# Substitutions in a minibinder against nuclear receptor 2C2-associated protein from Collembola

Target sequence: MSKSIVKEIQDCRVSSVLNNDRKQYGKKYLFDGKDETCWNSDGGSPQWIEFSFPEPKSVEQLLIQFQGGFAAKSCVLQTISDSKEQTTSFQFFPKDSNTSQTFAVSNLLPCNKFKLTFESSFDFYGRIIIYNVDIIGS

Starting binder sequence: MNIDDLLTELTRAIQQLEYQGISDIEEIRKAVIEFFKEQGKNVTAEIEGNSIIFTVDGEVFKLPLALSGEFNGREFYILAPLRPIETLENQ

In silico complex, binder last:
């Protein structure tokens, strides 16, 4: 049964935080379900979110709400394996919009660790602002 | 154009000012006012600390600007997340 799995996330890391101000813009705001708080990256591309679960998960959908102007142009969600076995990835291209966007994930194997990479941004300096990420899976 | 689309376009307009080296908070406040006036909206905008508080058609928003440094005697600010801080509930 597919459901939101963000509350099952065991660990999360991000590439950067604007001015290292984790209190205002840190990773803790990514999965809290609130549209008034955010992760705000520093400048430069790429930016990324790395997250893990205690058990393998199948990711079926991503719901991402960016701040318009700071959305990612090109994204890759990939599995991360501790072994040298096959990794899988899913590429998608958000619109530059304030609204929550839904991406139906395909061709991604179950895994306990994932990396979501924002390869480029609509912001010239490469900044990414995300109000919320939800992950639907099993 | 709905408010989410307008806020995106506003952010892009302010980004263009930032890219041109225009980071004076008063110039950004004026840009917010001009942007919404060109859209035919009722707008007010006031500076509070390092933020611009603006009202558009009854909704109140906060545009926080983080002081990032100084170059050639001019302060630079970077955009922080745009947030509604007050909304008229009209169903």

All structures and outcomes here are computed predictions, and none has been verified by measurement.

## 1. Thr11 to Ile

The Thr11 to Ile variant is predicted to bind less tightly than the starting design, the first incumbent. In the binder's first helix, Thr11 rests against target Gly68 and Phe70, whereas isoleucine keeps only Phe70. Its extra length may fit poorly so near the target backbone.

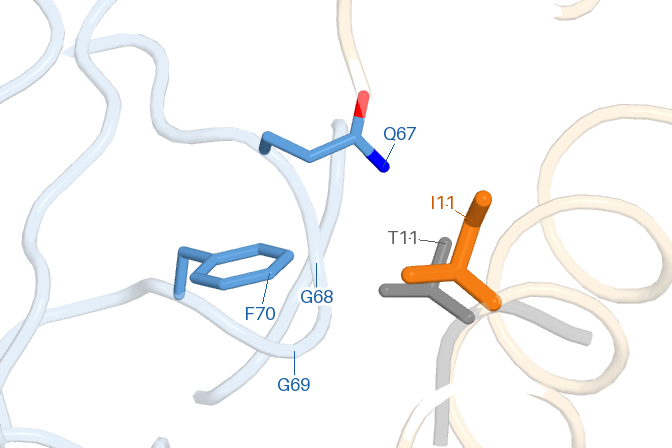
Thr11 to Ile beside target Gly68 and Phe70, with the old side chain gray, the new one orange and target residues blue. In every panel, a dashed line is a polar contact in that particular model; the description keeps to bonds found in a majority of the models.

## 2. Gln15 to Asn, Tyr19 to Arg, Leu79 to Val

Modelled with the target, this variant appears a much weaker binder and finds no reliable pose. In the incumbent, helical Gln15 and Tyr19 hydrogen-bond to target Asp123 and to the target backbone, while Leu79, on the fourth strand, lies against target Phe70. The loss cannot be assigned to any one substitution.

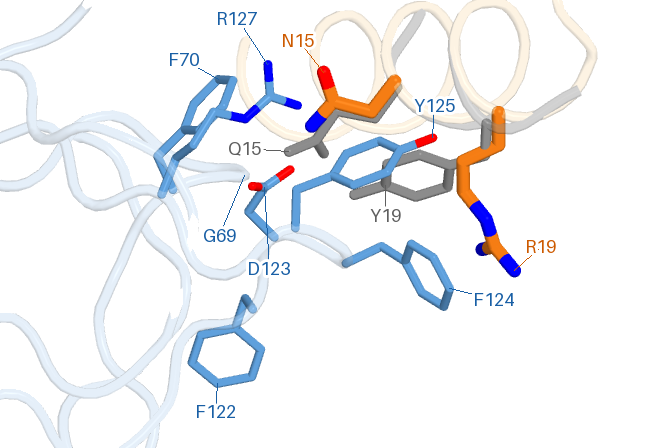
Tyr19 to Arg and Gln15 to Asn, with target Gly69, Phe70, Asp123 and Phe124.

## 3. Thr11 to Val, Gln15 to Asn, Pro81 to Ser

These substitutions together would probably improve binding, and the variant becomes the incumbent. Valine, close to threonine in shape, retains target Gly68 and Phe70. Asn15 keeps Phe70 but gives up glutamine's hydrogen bonds. In the loop after the fourth strand, Pro81 touches target Tyr25, Cys38, Ile129 and Tyr131, while serine keeps only Tyr131.

However, binder Ala80 gains a backbone hydrogen bond to target Asn40, and binder Arg83 now bonds to the backbone of target Asp35 and leans on Tyr131. Removing proline may let the loop settle better, although no substitution is isolated.

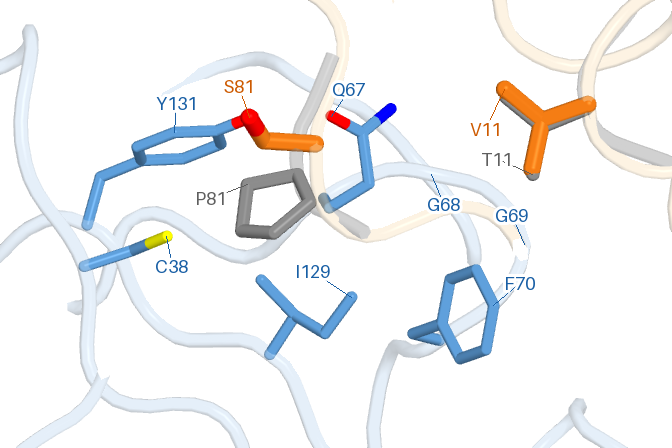
Pro81 to Ser and Thr11 to Val, with target Cys38, Gly68, Phe70 and Tyr131.

## 4. Ile78 to Asp, Ser81 to Val

Predicted affinity falls far below the incumbent's, and no dependable pose emerges. Aspartate puts a charge where Ile78, on the fourth strand, meets hydrophobic target Leu18. Valine adds a branch where Ser81 meets target Tyr131. Either could be responsible.

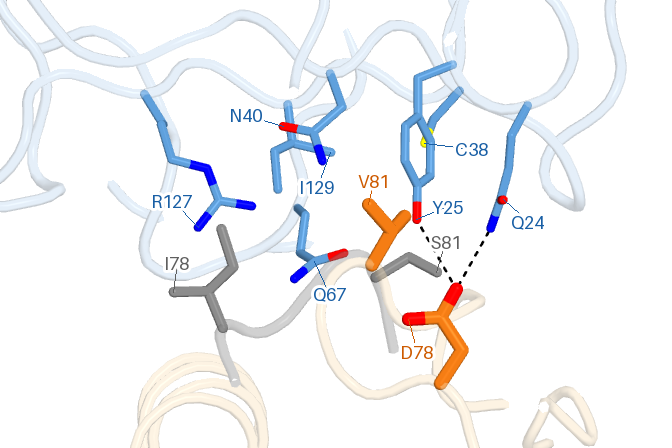
Ser81 to Val and Ile78 to Asp, with target Tyr25, Cys38, Asn40 and Arg127.

## 5. Val11 to Leu

Once Val11 becomes leucine, the modelled interaction is severely undermined, leaving the binder without a settled position. Together with the isoleucine result, this suggests that the space against target Gly68 and Phe70 suits only a small side chain.

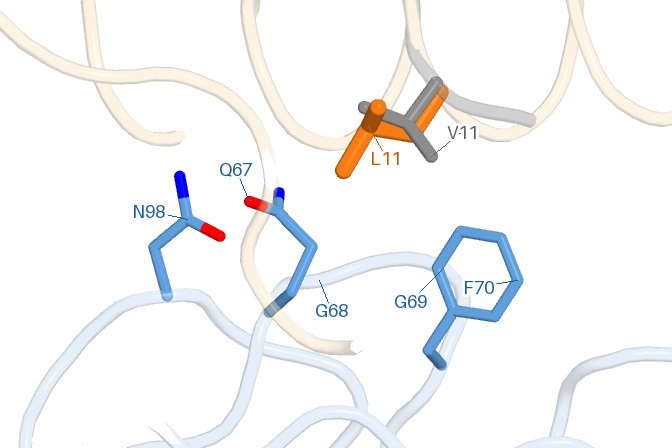
Val11 to Leu, laid onto the incumbent's pose, near target Gly68 and Phe70.

## 6. Val11 to Lys, Leu82 to Arg

This pair is predicted to underperform the incumbent by a wide margin, with no credible pose. Lysine brings length and charge to the apparently tight site at target Gly68 and Phe70. Loop residue Leu82 bonds to target Gln67 and Tyr131 through its backbone, which arginine could in principle still do. Their separate effects are unknown.

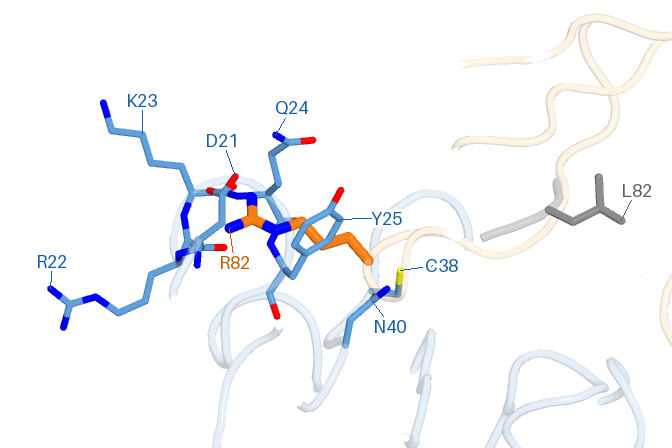
Leu82 to Arg, laid onto the incumbent's pose, near target Tyr25, Cys38 and Asn40.

## 7. Arg12 to Glu, Tyr19 to Leu, Ala80 to Ser

This variant is expected to bind far less tightly and has no well-defined pose. Glutamate replaces helical Arg12's salt bridge partner for target Asp96 with a like charge. Leucine lacks the ring and hydroxyl that Tyr19 presents to target Asp123, Phe124 and Tyr125, and serine adds polarity where Ala80 touches target Tyr25. Each may contribute.

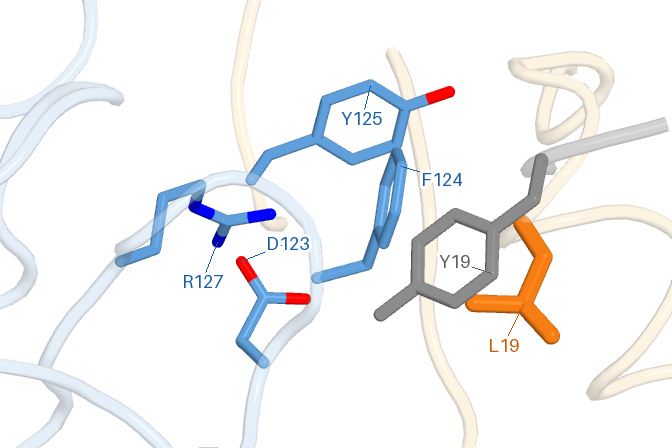
Tyr19 to Leu, with target Asp123, Phe124 and Tyr125.

## 8. Asp4 to Thr, Arg12 to Tyr, Glu18 to Met

In the model, this variant seems a much weaker binder, and its placement is uncertain. All three positions lie in the first helix. Asp4 only grazes target Asn98 and Thr99, but Arg12 and Glu18 form salt bridges with target Asp96 and Arg127, respectively. Losing these charge pairs is a plausible cause.

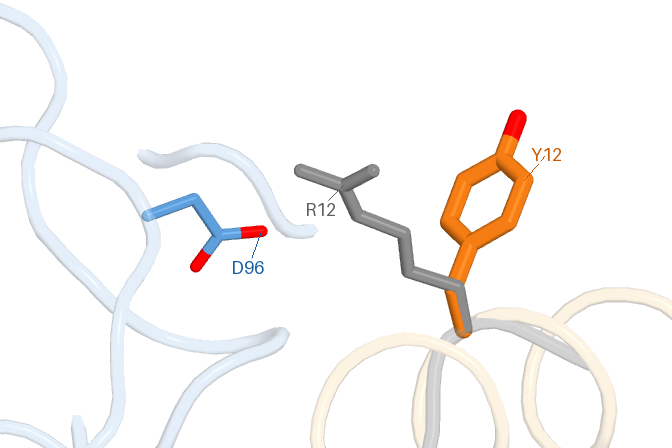
Arg12 to Tyr, laid onto the incumbent's pose, beside target Asp96.

## 9. Tyr19 to Arg

Made alone, Tyr19 to Arg would probably compromise binding. Arginine still lies against target Phe124 and Tyr125, but loses tyrosine's hydrogen bonds to Asp123 and the Phe124 backbone. Despite its complementary charge, it forms no salt bridge with Asp123, so the site seems to reward tyrosine's particular geometry.

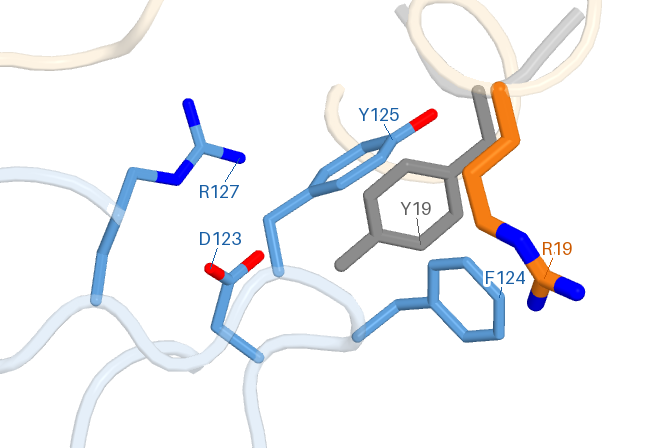
Tyr19 to Arg, with target Asp123, Phe124, Tyr125 and Arg127.

## 10. Ser23 to Asn

With Ser23 to Asn, predicted affinity rises greatly, and this variant becomes the incumbent. Neither residue at this loop position makes steady contact with the target. The only new feature places binder Glu18 near the like charge of target Asp123, so the contacts do not explain the gain. An effect on the binder's own conformation is possible.

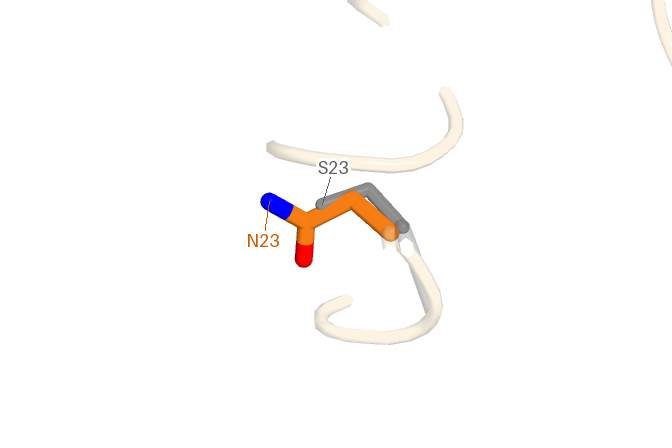
Ser23 to Asn, with no target residue close enough to draw.

## 11. Leu65 to Met

Replacing Leu65 with methionine greatly weakens the computed interaction. Both residues, on the third strand, only brush target Tyr25, and binder Asn15 even gains a hydrogen bond to the backbone of target Gly69. The interface offers no explanation, though leucine may help support the binder's fold.

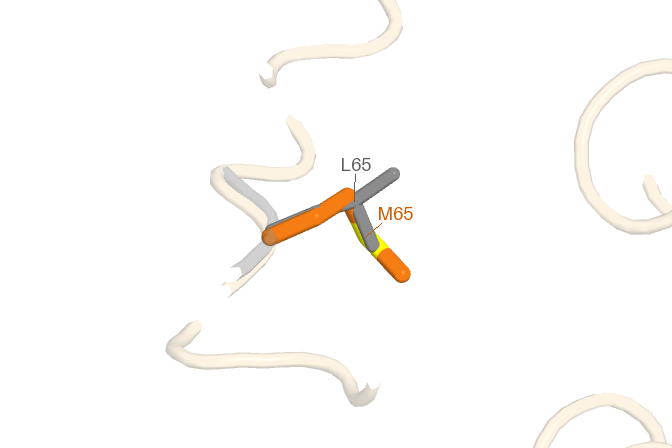
Leu65 to Met, with no target residue within drawing range.

## 12. Leu65 to Val, Ser81 to Tyr, Leu82 to Val

This set is predicted to fall far short of the incumbent. Val65 loses the faint contact with target Tyr25, Tyr81 rests on target Gln67 instead of Tyr131, and Val82 keeps the backbone bond to Tyr131 but not to Gln67. Binder Ala80 also loses its bond to target Asn40, and binder Glu18 leaves target Tyr125 and Asp123. Although binder Asn15 gains the bond to target Gly69, the disturbed loop probably outweighs it.

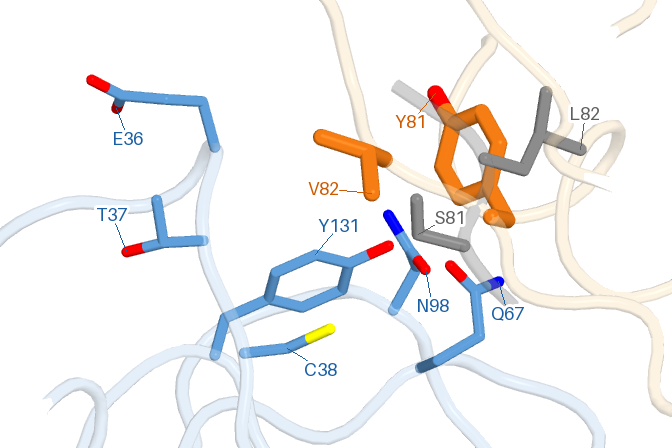
Ser81 to Tyr and Leu82 to Val, with target Cys38, Gln67 and Tyr131.

## 13. Thr8 to Lys, Arg12 to Gln, Ala66 to Phe

The variant is predicted to bind far less tightly, and it adopts a different pose. Helical Thr8 lies on target Gly68 and Asp96, whereas Lys8 reaches Gln67 and Tyr131 and forms a salt bridge with Asp35. Gln12 trades the salt bridge with target Asp96 for hydrogen bonds to its backbone and to Asn98. On the third strand, Phe66 loses alanine's light contacts with target Leu18, Asn19 and Tyr25. The new bonds apparently cannot replace the original fit.

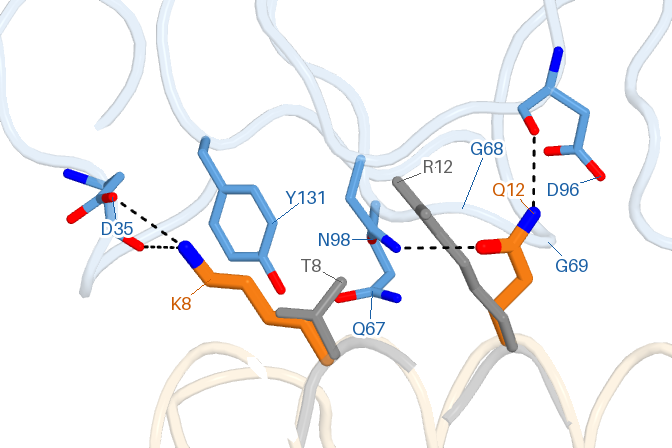
Thr8 to Lys and Arg12 to Gln, with the old binder laid onto the variant's pose, near target Asp35, Gln67, Asp96 and Asn98.

## 14. Ile78 to Thr, Leu79 to Val

Modelled in complex, this variant appears a stronger binder and becomes the incumbent. Thr78 exchanges isoleucine's contact with target Leu18 for packing and a hydrogen bond with target Arg127. Val79 gives up target Gln67, keeps Phe70 and adds a backbone bond to Arg127. Binder Asn15 also bonds to the backbone of target Gly69. These smaller, strand-favoring side chains may let the strand approach Arg127, but the credit belongs to the pair.

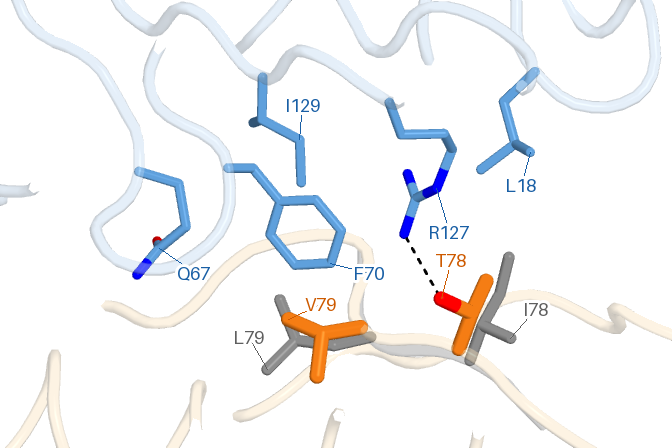
Leu79 to Val and Ile78 to Thr, with target Leu18, Gln67, Phe70 and Arg127.

## 15. Val79 to Gly

Changing Val79 to glycine would probably damage binding severely, and no trustworthy pose remains. Glycine has no side chain to cover target Phe70, and its flexibility may loosen the backbone that bonds to target Arg127.

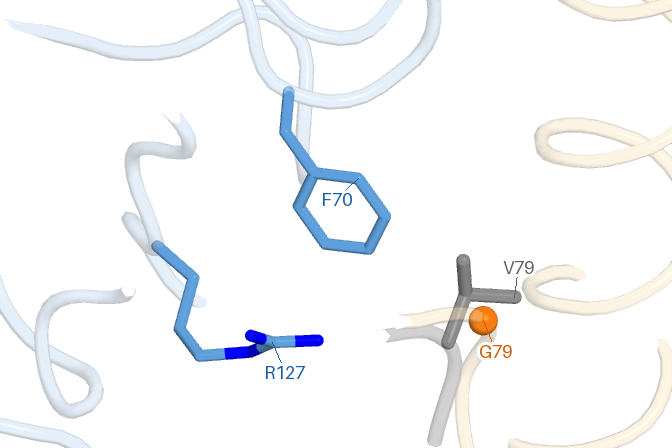
Val79 to Gly, laid onto the incumbent's pose, with target Phe70 and Arg127.

## 16. Leu82 to Gln

Computed affinity drops sharply with Leu82 to Gln, and the pose shifts. The backbone bonds to target Gln67 and Tyr131 disappear, leaving glancing contacts with Glu36, Cys38 and Tyr131. Binder Asp4, Val11 and Ala66 also lose target Thr99, Gly68 and Tyr25, respectively. Leucine's side chain may therefore hold the loop's backbone in place.

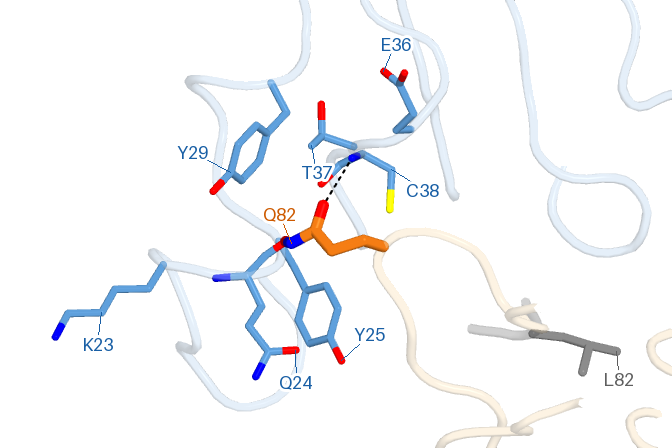
Leu82 to Gln, with the old binder laid onto the variant's pose, near target Tyr25, Glu36 and Cys38.

## What the target wants from a binder

The best design is variant 14, which carries Val11, Asn15, Asn23, Thr78, Val79 and Ser81. It has a confidently modelled interface and is predicted to bind far better than the starting design.

Final binder sequence: MNIDDLLTELVRAINQLEYQGINDIEEIRKAVIEFFKEQGKNVTAEIEGNSIIFTVDGEVFKLPLALSGEFNGREFYTVASLRPIETLENQ

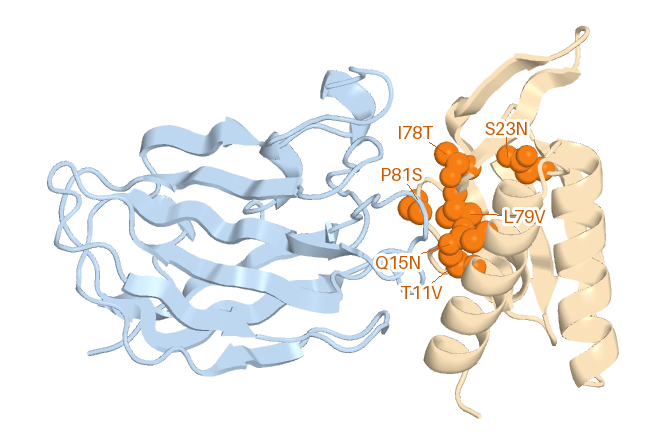
The final complex, with the target pale blue, the binder pale orange and side chains that differ from the start as orange spheres.

Along the binder's first helix, the predictions favor a small residue at position 11 against target Gly68 and Phe70, and tyrosine at 19 for target Asp123, Phe124 and Tyr125. Asn15 fits beside target Gly69 and Phe70, and Arg12 supplies a positive charge for target Asp96, though neither is tested alone.

On the binder's fourth strand, they favor a small hydrogen-bonding residue at 78 for target Arg127, paired with a compact hydrophobic one at 79 for Phe70. The following loop does best with small Ala80 and Ser81, followed by Leu82, with backbone bonds to target Asn40, Gln67 and Tyr131. Binder Arg83 pairs with target Asp35. Asn23 and Leu65 are also preferred, despite little or no target contact.

The predictions argue against longer side chains at binder position 11, arginine at 19, methionine at 65, glycine at 79 and glutamine at 82. Less certainly, because they occur only in combinations, they also discourage bulk at 81 and loss of the positive charge at 12.